# Designing a minibinder against a helix-turn-helix regulator

The target is a helix-turn-helix transcriptional regulator from Endozoicomonas atrinae.

Target sequence: MGIERLIDTECLLQWTGYATLDELERFLKRQNIRYAKTGKDRLVTTQAAIDACFLQLPGNTEDDELIRAAEVEKLTGLNRMAIHRAERDGKFPNRIQIGPRSVAWKRSEITAWVEHRRLG

Starting binder sequence: SNYYAKLVAEGMKKVKNEAVIEDAKELLKHAPDYADFELEEMIEETEKKVKAAKGVSEEKVKDYELMLNAYKLALEMAEAERLRREALNQ

Computed backbone of the complex, before any changes:
């Protein structure tokens, strides 16, 4: 394992969509996401801490990872609108809410969907 | 709100690619399904595509400009819905 990439307060607020540090901290505590306070107005965490929380959901495996819309587009060949269309049709892997304004998908589910669509 | 709706209407007259026209229509029909951050990301990405297509492909510029304005209109629709919900919760 290389050095963990730190995710700072500005990134976390943008990523989750919370308006205040207090809301962000309450979210991290509710989700049992490990984080460090580095000052009055500063929080940091790691991608691994976030992944550990969300990759423990039902159907998760230890080798899986969360990927965001850009990587989903690359893997599926679908643009953002086509992803929404596939989700409405009901057979696309469910998005995982990782913040009030942030979503992700399990890589394994996306790759399985691609393989199934190619065969079917 | 009138501004982007007008730009979308004008773009639909100019664009030749029917798939792009249908995408714009589908986006607006399902605008409430999109989160603000998704629309904001698509706006930013489409602005880059417009810039990259200038001087290279007039058709692509028109395609991307239609979608850009459609995303902006969808974002206004999403913001208006959020304000409506907020008022109802008071």
């Amino acid at each position: 394992m290389g050095i963990e990439r730190l995710i700072d307060t500005e990134c976390l607020l943008q990523w989750t969509g919370y308006a205040t540090l207090d809301e962000l901290e309450r979210f991290l505590k509710r989700q049992n996401i490990r984080y460090a306070k580095t000052g009055k107005d500063r929080l940091v965490t790691t991608q691994a801490a976030i992944d550990a929380c969300f990759l423990q959901l039902p159907g998760n495996t230890e080798d899986d990872e969360l990927i965001r819309a850009a990587e989903v587009e690359k893997l599926t060949g679908l643009n953002r609108m086509a992803i929404h269309r596939a989700e409405r049709d009901g057979k696309f892997p469910n998005r995982i809410q990782i913040g009030p304004r942030s979503v992700a998908w399990k890589r394994s589910e996306i790759t399985a969907w691609v393989e199934h669509r190619r065969l079917g | 709100s009138n501004y982007y709706a007008k730009l979308v209407a004008e773009g639909m007259k100019k664009v030749k690619n029917e798939a792009v026209i249908e995408d714009a229509k589908e986006l607006l029909k399902h605008a409430p399904d999109y989160a603000d951050f998704e629309l904001e990301e698509m706006i930013e990405e489409t602005e880059k595509k417009v810039k990259a297509a200038k001087g290279v492909s007039e058709e692509k510029v028109k395609d991307y400009e239609l979608m850009l304005n459609a995303y902006k209109l969808a974002l206004e629709m999403a913001e208006a819905e959020r304000l409506r919900r907020e008022a109802l919760n008071q």

All structures and binding outcomes described here come from computation, and none has been measured.

## Helix 3 and its neighbours

What happens if the binder takes E26Q, Y34S, E38R and M42T together?

Result: The mutant ranks lower than the incumbent, the best design so far, which here is the starting binder. In that design, Glu26 forms salt bridges with the target's Arg85 and Arg88, Tyr34 rests against target His84, Glu38 links to target His84 and Arg95, and Met42 lies against target Arg80. The mutant cannot be placed reliably. Losing acids and adding an arginine probably suits this positive surface poorly, though no single substitution can be blamed.

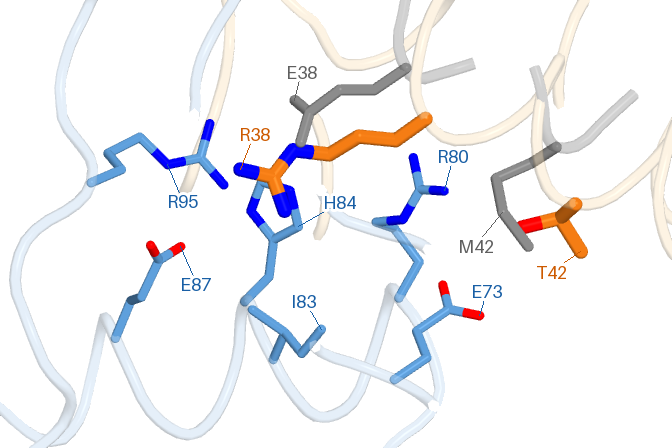
E38R and M42T, overlaid on the earlier pose near target Arg80, His84 and Arg95, with old side chains gray, new ones orange and target residues blue. These views use one predicted model apiece and draw its polar contacts as dashes; the text counts only contacts that most of the models share.

How does D36Q, in the binder's helix 3, compare?

Result: It scores below the incumbent. Asp36 has no consistent contact with the target, and the glutamine mutant has no dependable pose, so the contacts leave this outcome unexplained.

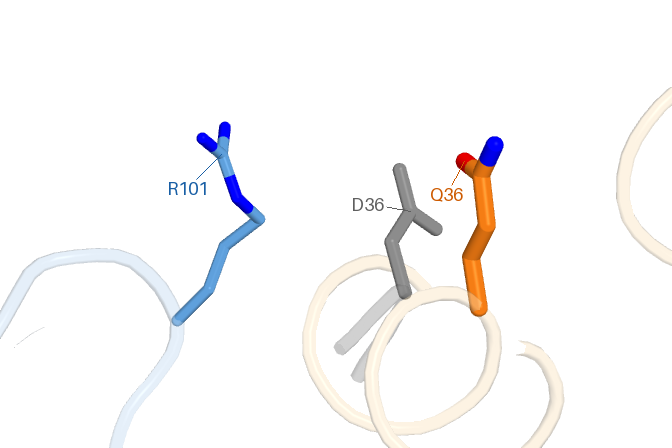
D36Q, shown with target Arg101.

What does reversing a charge with E41K, further along helix 3, do?

Result: The substitution is expected to reduce affinity. Glu41 makes a salt bridge with the target's Arg80, and with lysine there the model settles on no clear arrangement. The likely cause is that an attraction has become a repulsion between positive side chains.

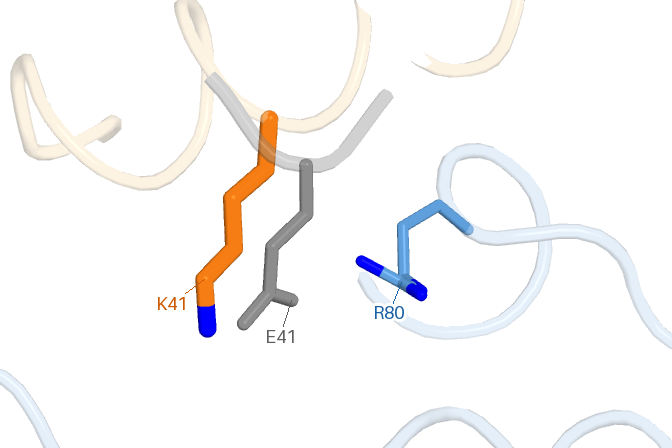
E41K, shown with target Arg80.

And if the next residue becomes an acid, through M42D?

Result: This is predicted to destabilize the complex. Met42 lies against the target's Arg80, while the aspartate mutant's position is uncertain. Arginine has a hydrocarbon stem as well as a charged tip, and a long, nonpolar methionine may cover that stem in a way a short acid cannot.

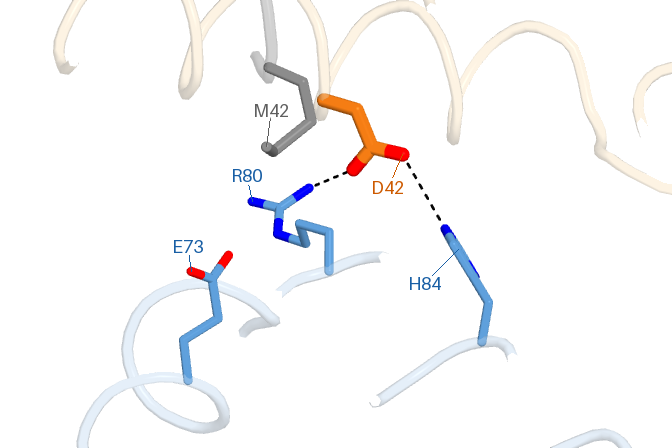
M42D, shown with target Glu73, Arg80 and His84.

## Helix 2 and the adjoining loop

How does the binder fare with D23V, D33Y, Y34L and F37Y, spread from helix 2 to helix 3?

Result: By the model, it is less likely to bind. In the incumbent, Asp23 and Asp33 pair with the target's Arg85 and Arg88, respectively. Tyr34 meets target His84, and Phe37 lies across target Arg101, Ser102 and Val103. No trustworthy complex emerges for the mutant. The loss of the acids is a plausible cause, but it cannot be separated from the changes to the rings.

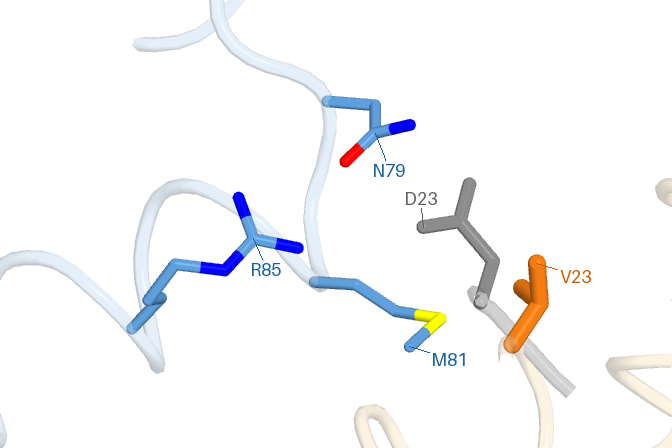
D23V, overlaid on the earlier pose near target Asn79, Met81 and Arg85.

What about E26D, D36E, F37D and E38S in combination?

Result: The incumbent ranks higher than this mutant, whose placement is unresolved. E26D and D36E keep their charge while changing reach. F37D removes the ring lying on target residues 101 to 103, and E38S removes the acid that engages target His84 and Arg95. The net charge is unchanged, which suggests that the position and shape of side chains matter too.

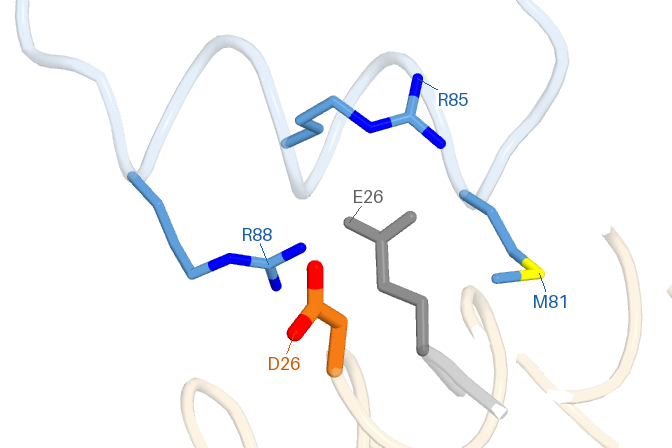
E26D, overlaid on the earlier pose near target Met81, Arg85 and Arg88.

What follows from Y34M alone, in the loop between helices 2 and 3?

Result: Predicted affinity falls. Tyr34 sits against the target's His84, and the methionine version yields no convincing pose. A flexible chain may be a poor stand-in for tyrosine's flat ring and polar hydroxyl.

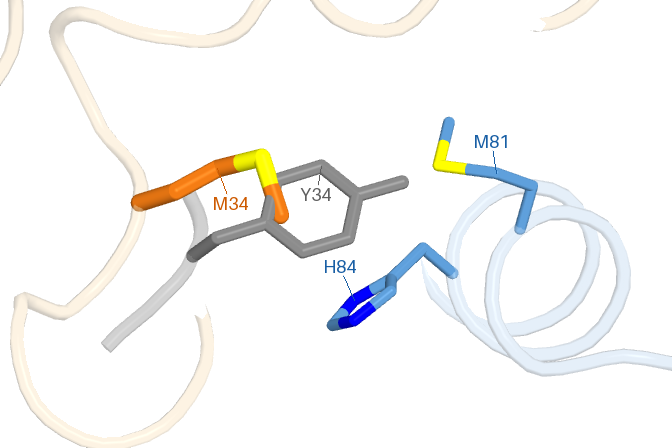
Y34M, shown with target Met81 and His84.

What if E26G removes a side chain from helix 2?

Result: The mutant scores below the incumbent, and the model cannot locate it firmly on the target. Glu26 touches the target's Met81 and forms salt bridges with Arg85 and Arg88. Glycine can do neither, and its flexibility tends to loosen helices, so both effects may contribute.

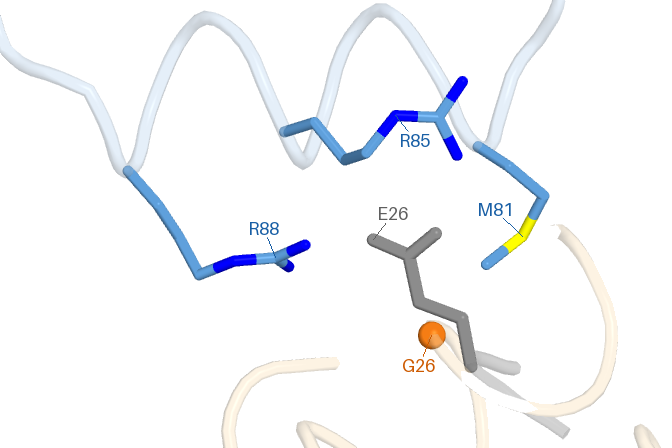
E26G, shown with target Met81, Arg85 and Arg88.

Where do L27P, H30Q, D33E and E38D leave the design?

Result: Together they are predicted to destabilize the complex. In the incumbent, Leu27 contacts the target's Met81, His30 and Asp33 meet target Arg88, and Glu38 reaches target His84 and Arg95. The mutant gives no reliable contacts to compare. Proline is the natural suspect, since it lacks the backbone hydrogen a helix needs for its hydrogen bonding, but it is not tested alone.

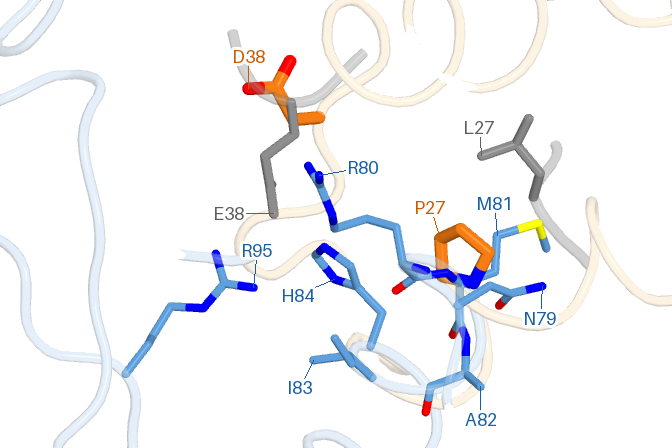
E38D and L27P, overlaid on the earlier pose near target Arg80, Met81, His84 and Arg95.

## The start of helix 3

What comes of combining D33E and E38D with D36T and F37S?

Result: This mutant ranks higher and becomes the incumbent, carrying all four substitutions forward. Where Phe37 simply lay against the target, Ser37 hydrogen-bonds to target Arg68 and Ser102 and to the backbone of Arg101. Binder residues 36 and 37 both pair backbone to backbone with Arg101, and Thr36 makes a further hydrogen bond to it.

Glu33 keeps the salt bridge to target Arg88 and adds a backbone hydrogen bond with target Arg95. Asp38 gives up the glutamate's links to His84 and Arg95 and only grazes the target. Elsewhere, binder Ala35 meets target Val103, binder Glu79 pairs with target Arg101, and binder Arg82 meets target Pro100. A smaller residue at position 37 may let the backbones approach, although the credit belongs to the set as a whole.

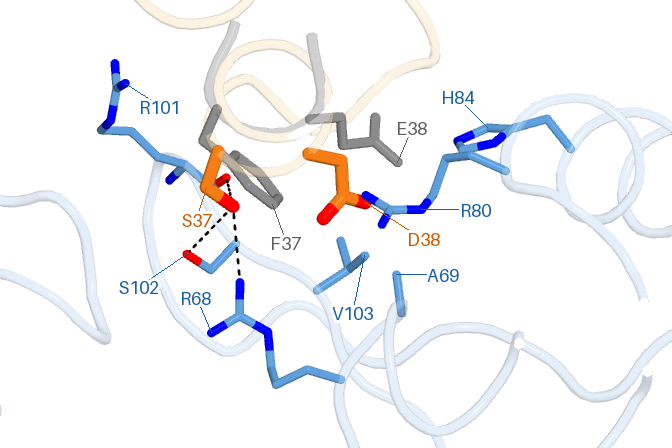
F37S and E38D, shown with target Arg68, Arg80, Arg101, Ser102 and Val103.

On this new background, what does T36E do?

Result: It is expected to enhance affinity greatly, and this mutant takes over as the incumbent. Glu36 preserves the backbone pairing with the target's Arg101, and in place of threonine's other hydrogen bond it lies along that arginine and forms a salt bridge. Binder Glu79 loses its own bridge to Arg101, evidently at an affordable cost. Glutamate seems to have both the length and the charge for this site. It also appeared in a lower-ranking mutant that had Asp37, so its benefit probably depends on its neighbours.

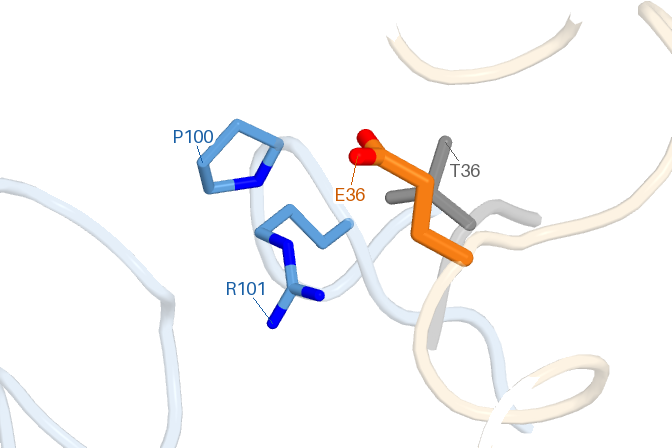
T36E, shown with target Pro100 and Arg101.

One helical turn further on, what is the effect of E40S?

Result: The mutant scores far below the incumbent. Glu40 also forms a salt bridge with the target's Arg101, and with a short, neutral serine there the binder's position becomes uncertain. Glu36 apparently cannot make up for the loss.

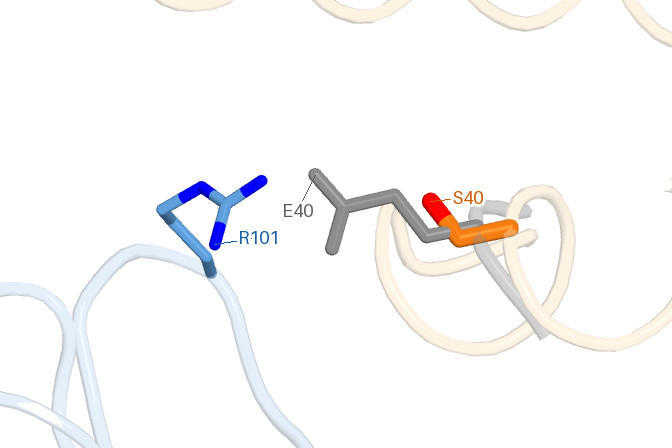
E40S, overlaid on the earlier pose near target Arg101.

## Helix 2 and the flanking contacts

How do E26D, L27M and H30D, all in helix 2, work together?

Result: They are predicted to stabilize the complex, and all three pass into the new incumbent. Asp26 retains the salt bridges to the target's Arg85 and Arg88 and still touches Met81, while Met27 takes over leucine's contact with Met81. His30 merely leaned on Arg88, whereas Asp30 forms a salt bridge with it and both touches and hydrogen-bonds to target His84. Binder Glu33 now engages His84 in the same way. The added acid at position 30 is an appealing explanation, but no mutant isolates it.

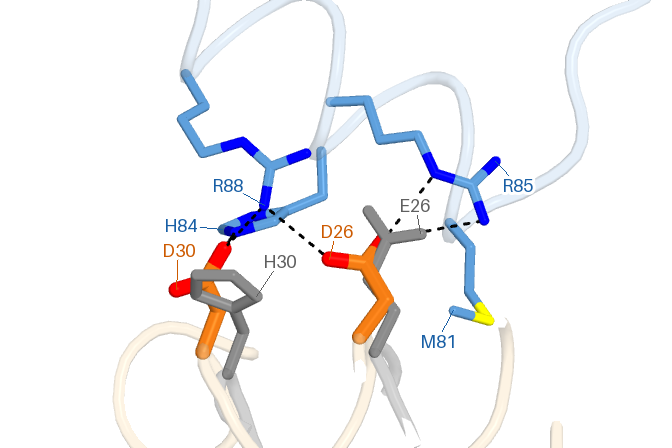
E26D and H30D, shown with target Met81, His84, Arg85 and Arg88.

What happens with E33L, A35P and E36Q around the loop, plus E86K in helix 4?

Result: By the model, this mutant is much less likely to bind, and it has no credible pose. In the incumbent, Glu33 hydrogen-bonds with the target's His84 and Arg95, Ala35 nestles against target Ser102 and Val103, and Glu36 pairs with target Arg101. Glu86 only brushes target Pro100. Removing three acids and adding a lysine probably weakens the attraction, and proline may distort the loop, but their shares are unknown.

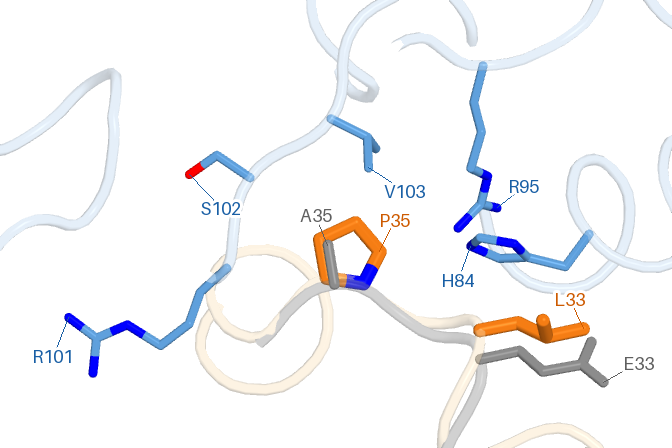
A35P and E33L, shown with target His84, Arg95, Arg101, Ser102 and Val103.

What about D23T, E40R and R82F, each in a different binder helix?

Result: A large drop in affinity is predicted, with no settled arrangement for the complex. By now Asp23 makes only glancing contact with the target's Met81 and Arg85. Binder Arg82 rests on target Pro100 and Arg101, despite sharing the latter's charge. E40R replaces the acid paired with Arg101 by another positive charge. Given the outcome of E40S, that could be enough to explain the drop, though the other substitutions may contribute.

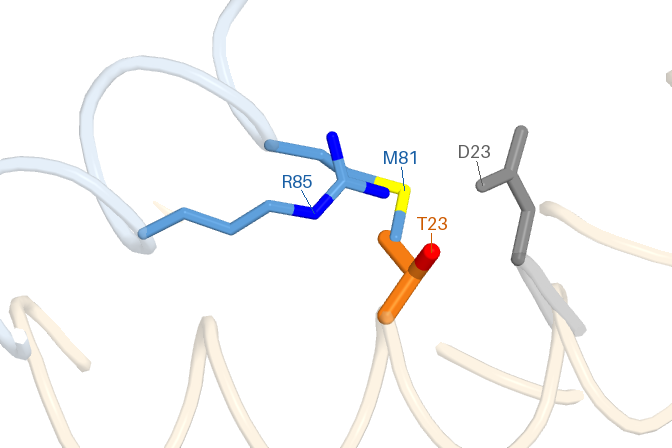
D23T, overlaid on the earlier pose near target Met81 and Arg85.

## The turn between helices 2 and 3

What does Y34F, which removes just a hydroxyl group, change?

Result: The mutant ranks far lower than the incumbent and cannot be positioned with confidence. Tyr34 lies against the target's His84, which phenylalanine should also be able to do. No hydrogen bond from the hydroxyl to the target is evident, so the contacts do not account for this loss. Taken with Y34M, it suggests a preference for tyrosine itself.

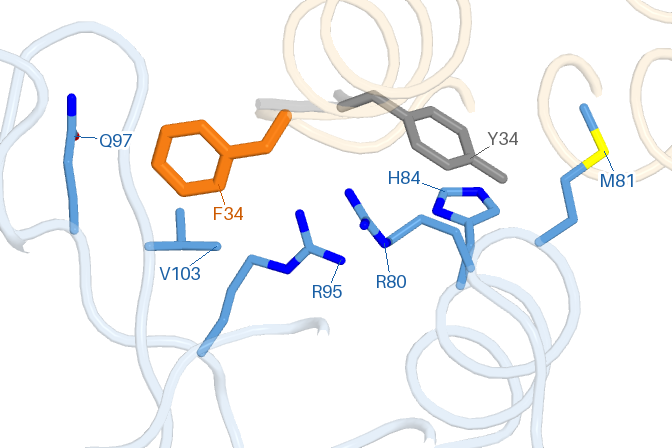
Y34F, shown with target Arg80, Met81, His84 and Arg95.

And P32V, near the end of helix 2?

Result: It is predicted to destabilize the complex severely. Pro32 has no lasting contact with the target, and the valine mutant's pose is unreliable, so there is no direct explanation. Perhaps proline shapes the backbone that presents binder residues 33 to 37.

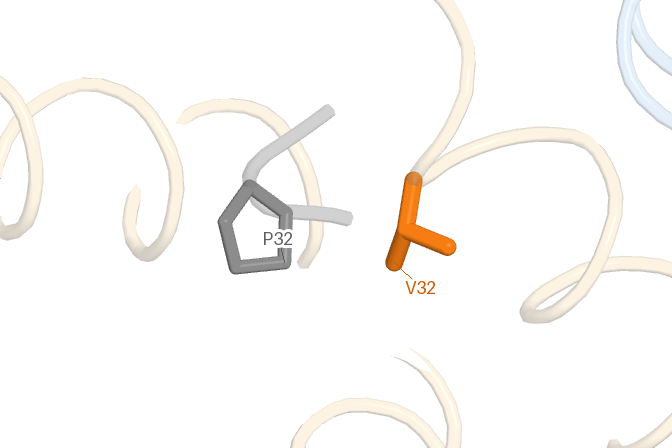
P32V, overlaid on the earlier pose, with no target residue near enough to be drawn.

What does an aromatic side chain do at the start of helix 3, through E36W?

Result: The mutant scores well below the incumbent, by a wide margin, and no clear binding arrangement remains. Tryptophan cannot reproduce Glu36's salt bridge to the target's Arg101. Since neutral threonine did support a defined pose, lost charge may be only part of the cause, and the bulky ring may also obstruct the backbone pairing.

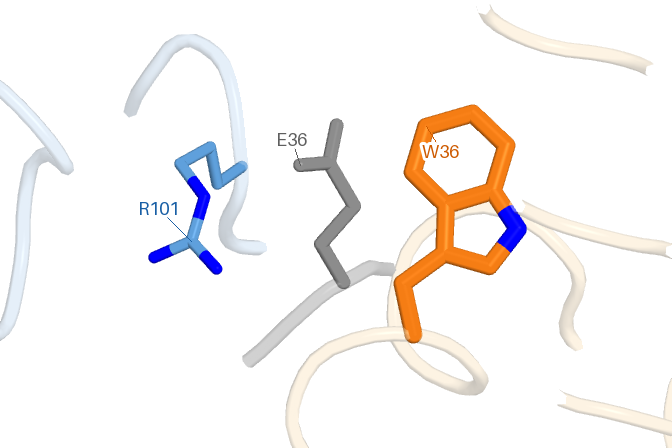
E36W, overlaid on the earlier pose near target Arg101.

## What the target wants

The best design carries E26D, L27M, H30D, D33E, D36E, F37S and E38D relative to the start. It ranks far higher than the starting binder, and its interface is predicted with confidence.

Final binder sequence: SNYYAKLVAEGMKKVKNEAVIEDAKDMLKDAPEYAESDLEEMIEETEKKVKAAKGVSEEKVKDYELMLNAYKLALEMAEAERLRREALNQ

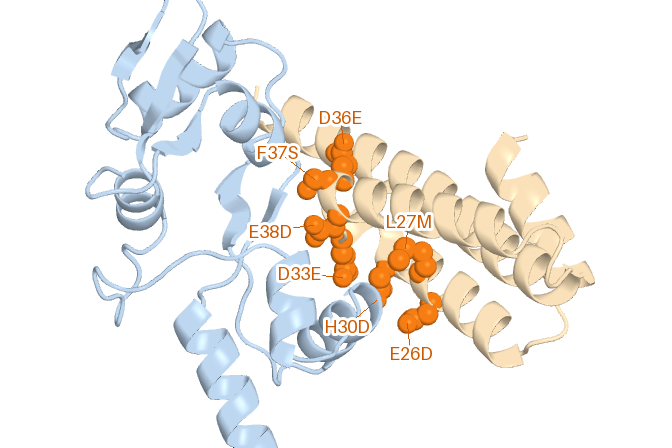
The whole final complex, with the target pale blue, the binder pale orange and side chains that differ from the start as orange spheres.

The predictions favor well-placed acids facing this target's arginines. On binder helix 3, Glu36 and Glu40 share target Arg101, and Glu41 pairs with target Arg80, each supported by single substitutions. Asp38 pairs with target Arg68 in the final model. On helix 2, Asp26 and Asp30 serve the target's Arg85 and Arg88, while Asp30 and Glu33 hydrogen-bond to its His84.

The predictions also favor a close fit against target residues 101 to 103, with small Ala35 and small, polar Ser37, and with backbone hydrogen bonds from binder residues 36 and 37. Larger side chains cover other surfaces: binder Met27 on target Met81, Met42 on Arg80, and Tyr34 on His84.

They argue against positive charges facing the arginines, stripping the acid from position 26 or 40, a bulky ring at 36 and a short acid at 42. Tyr34 and Pro32 are best kept, even though the modelled contacts do not fully explain why.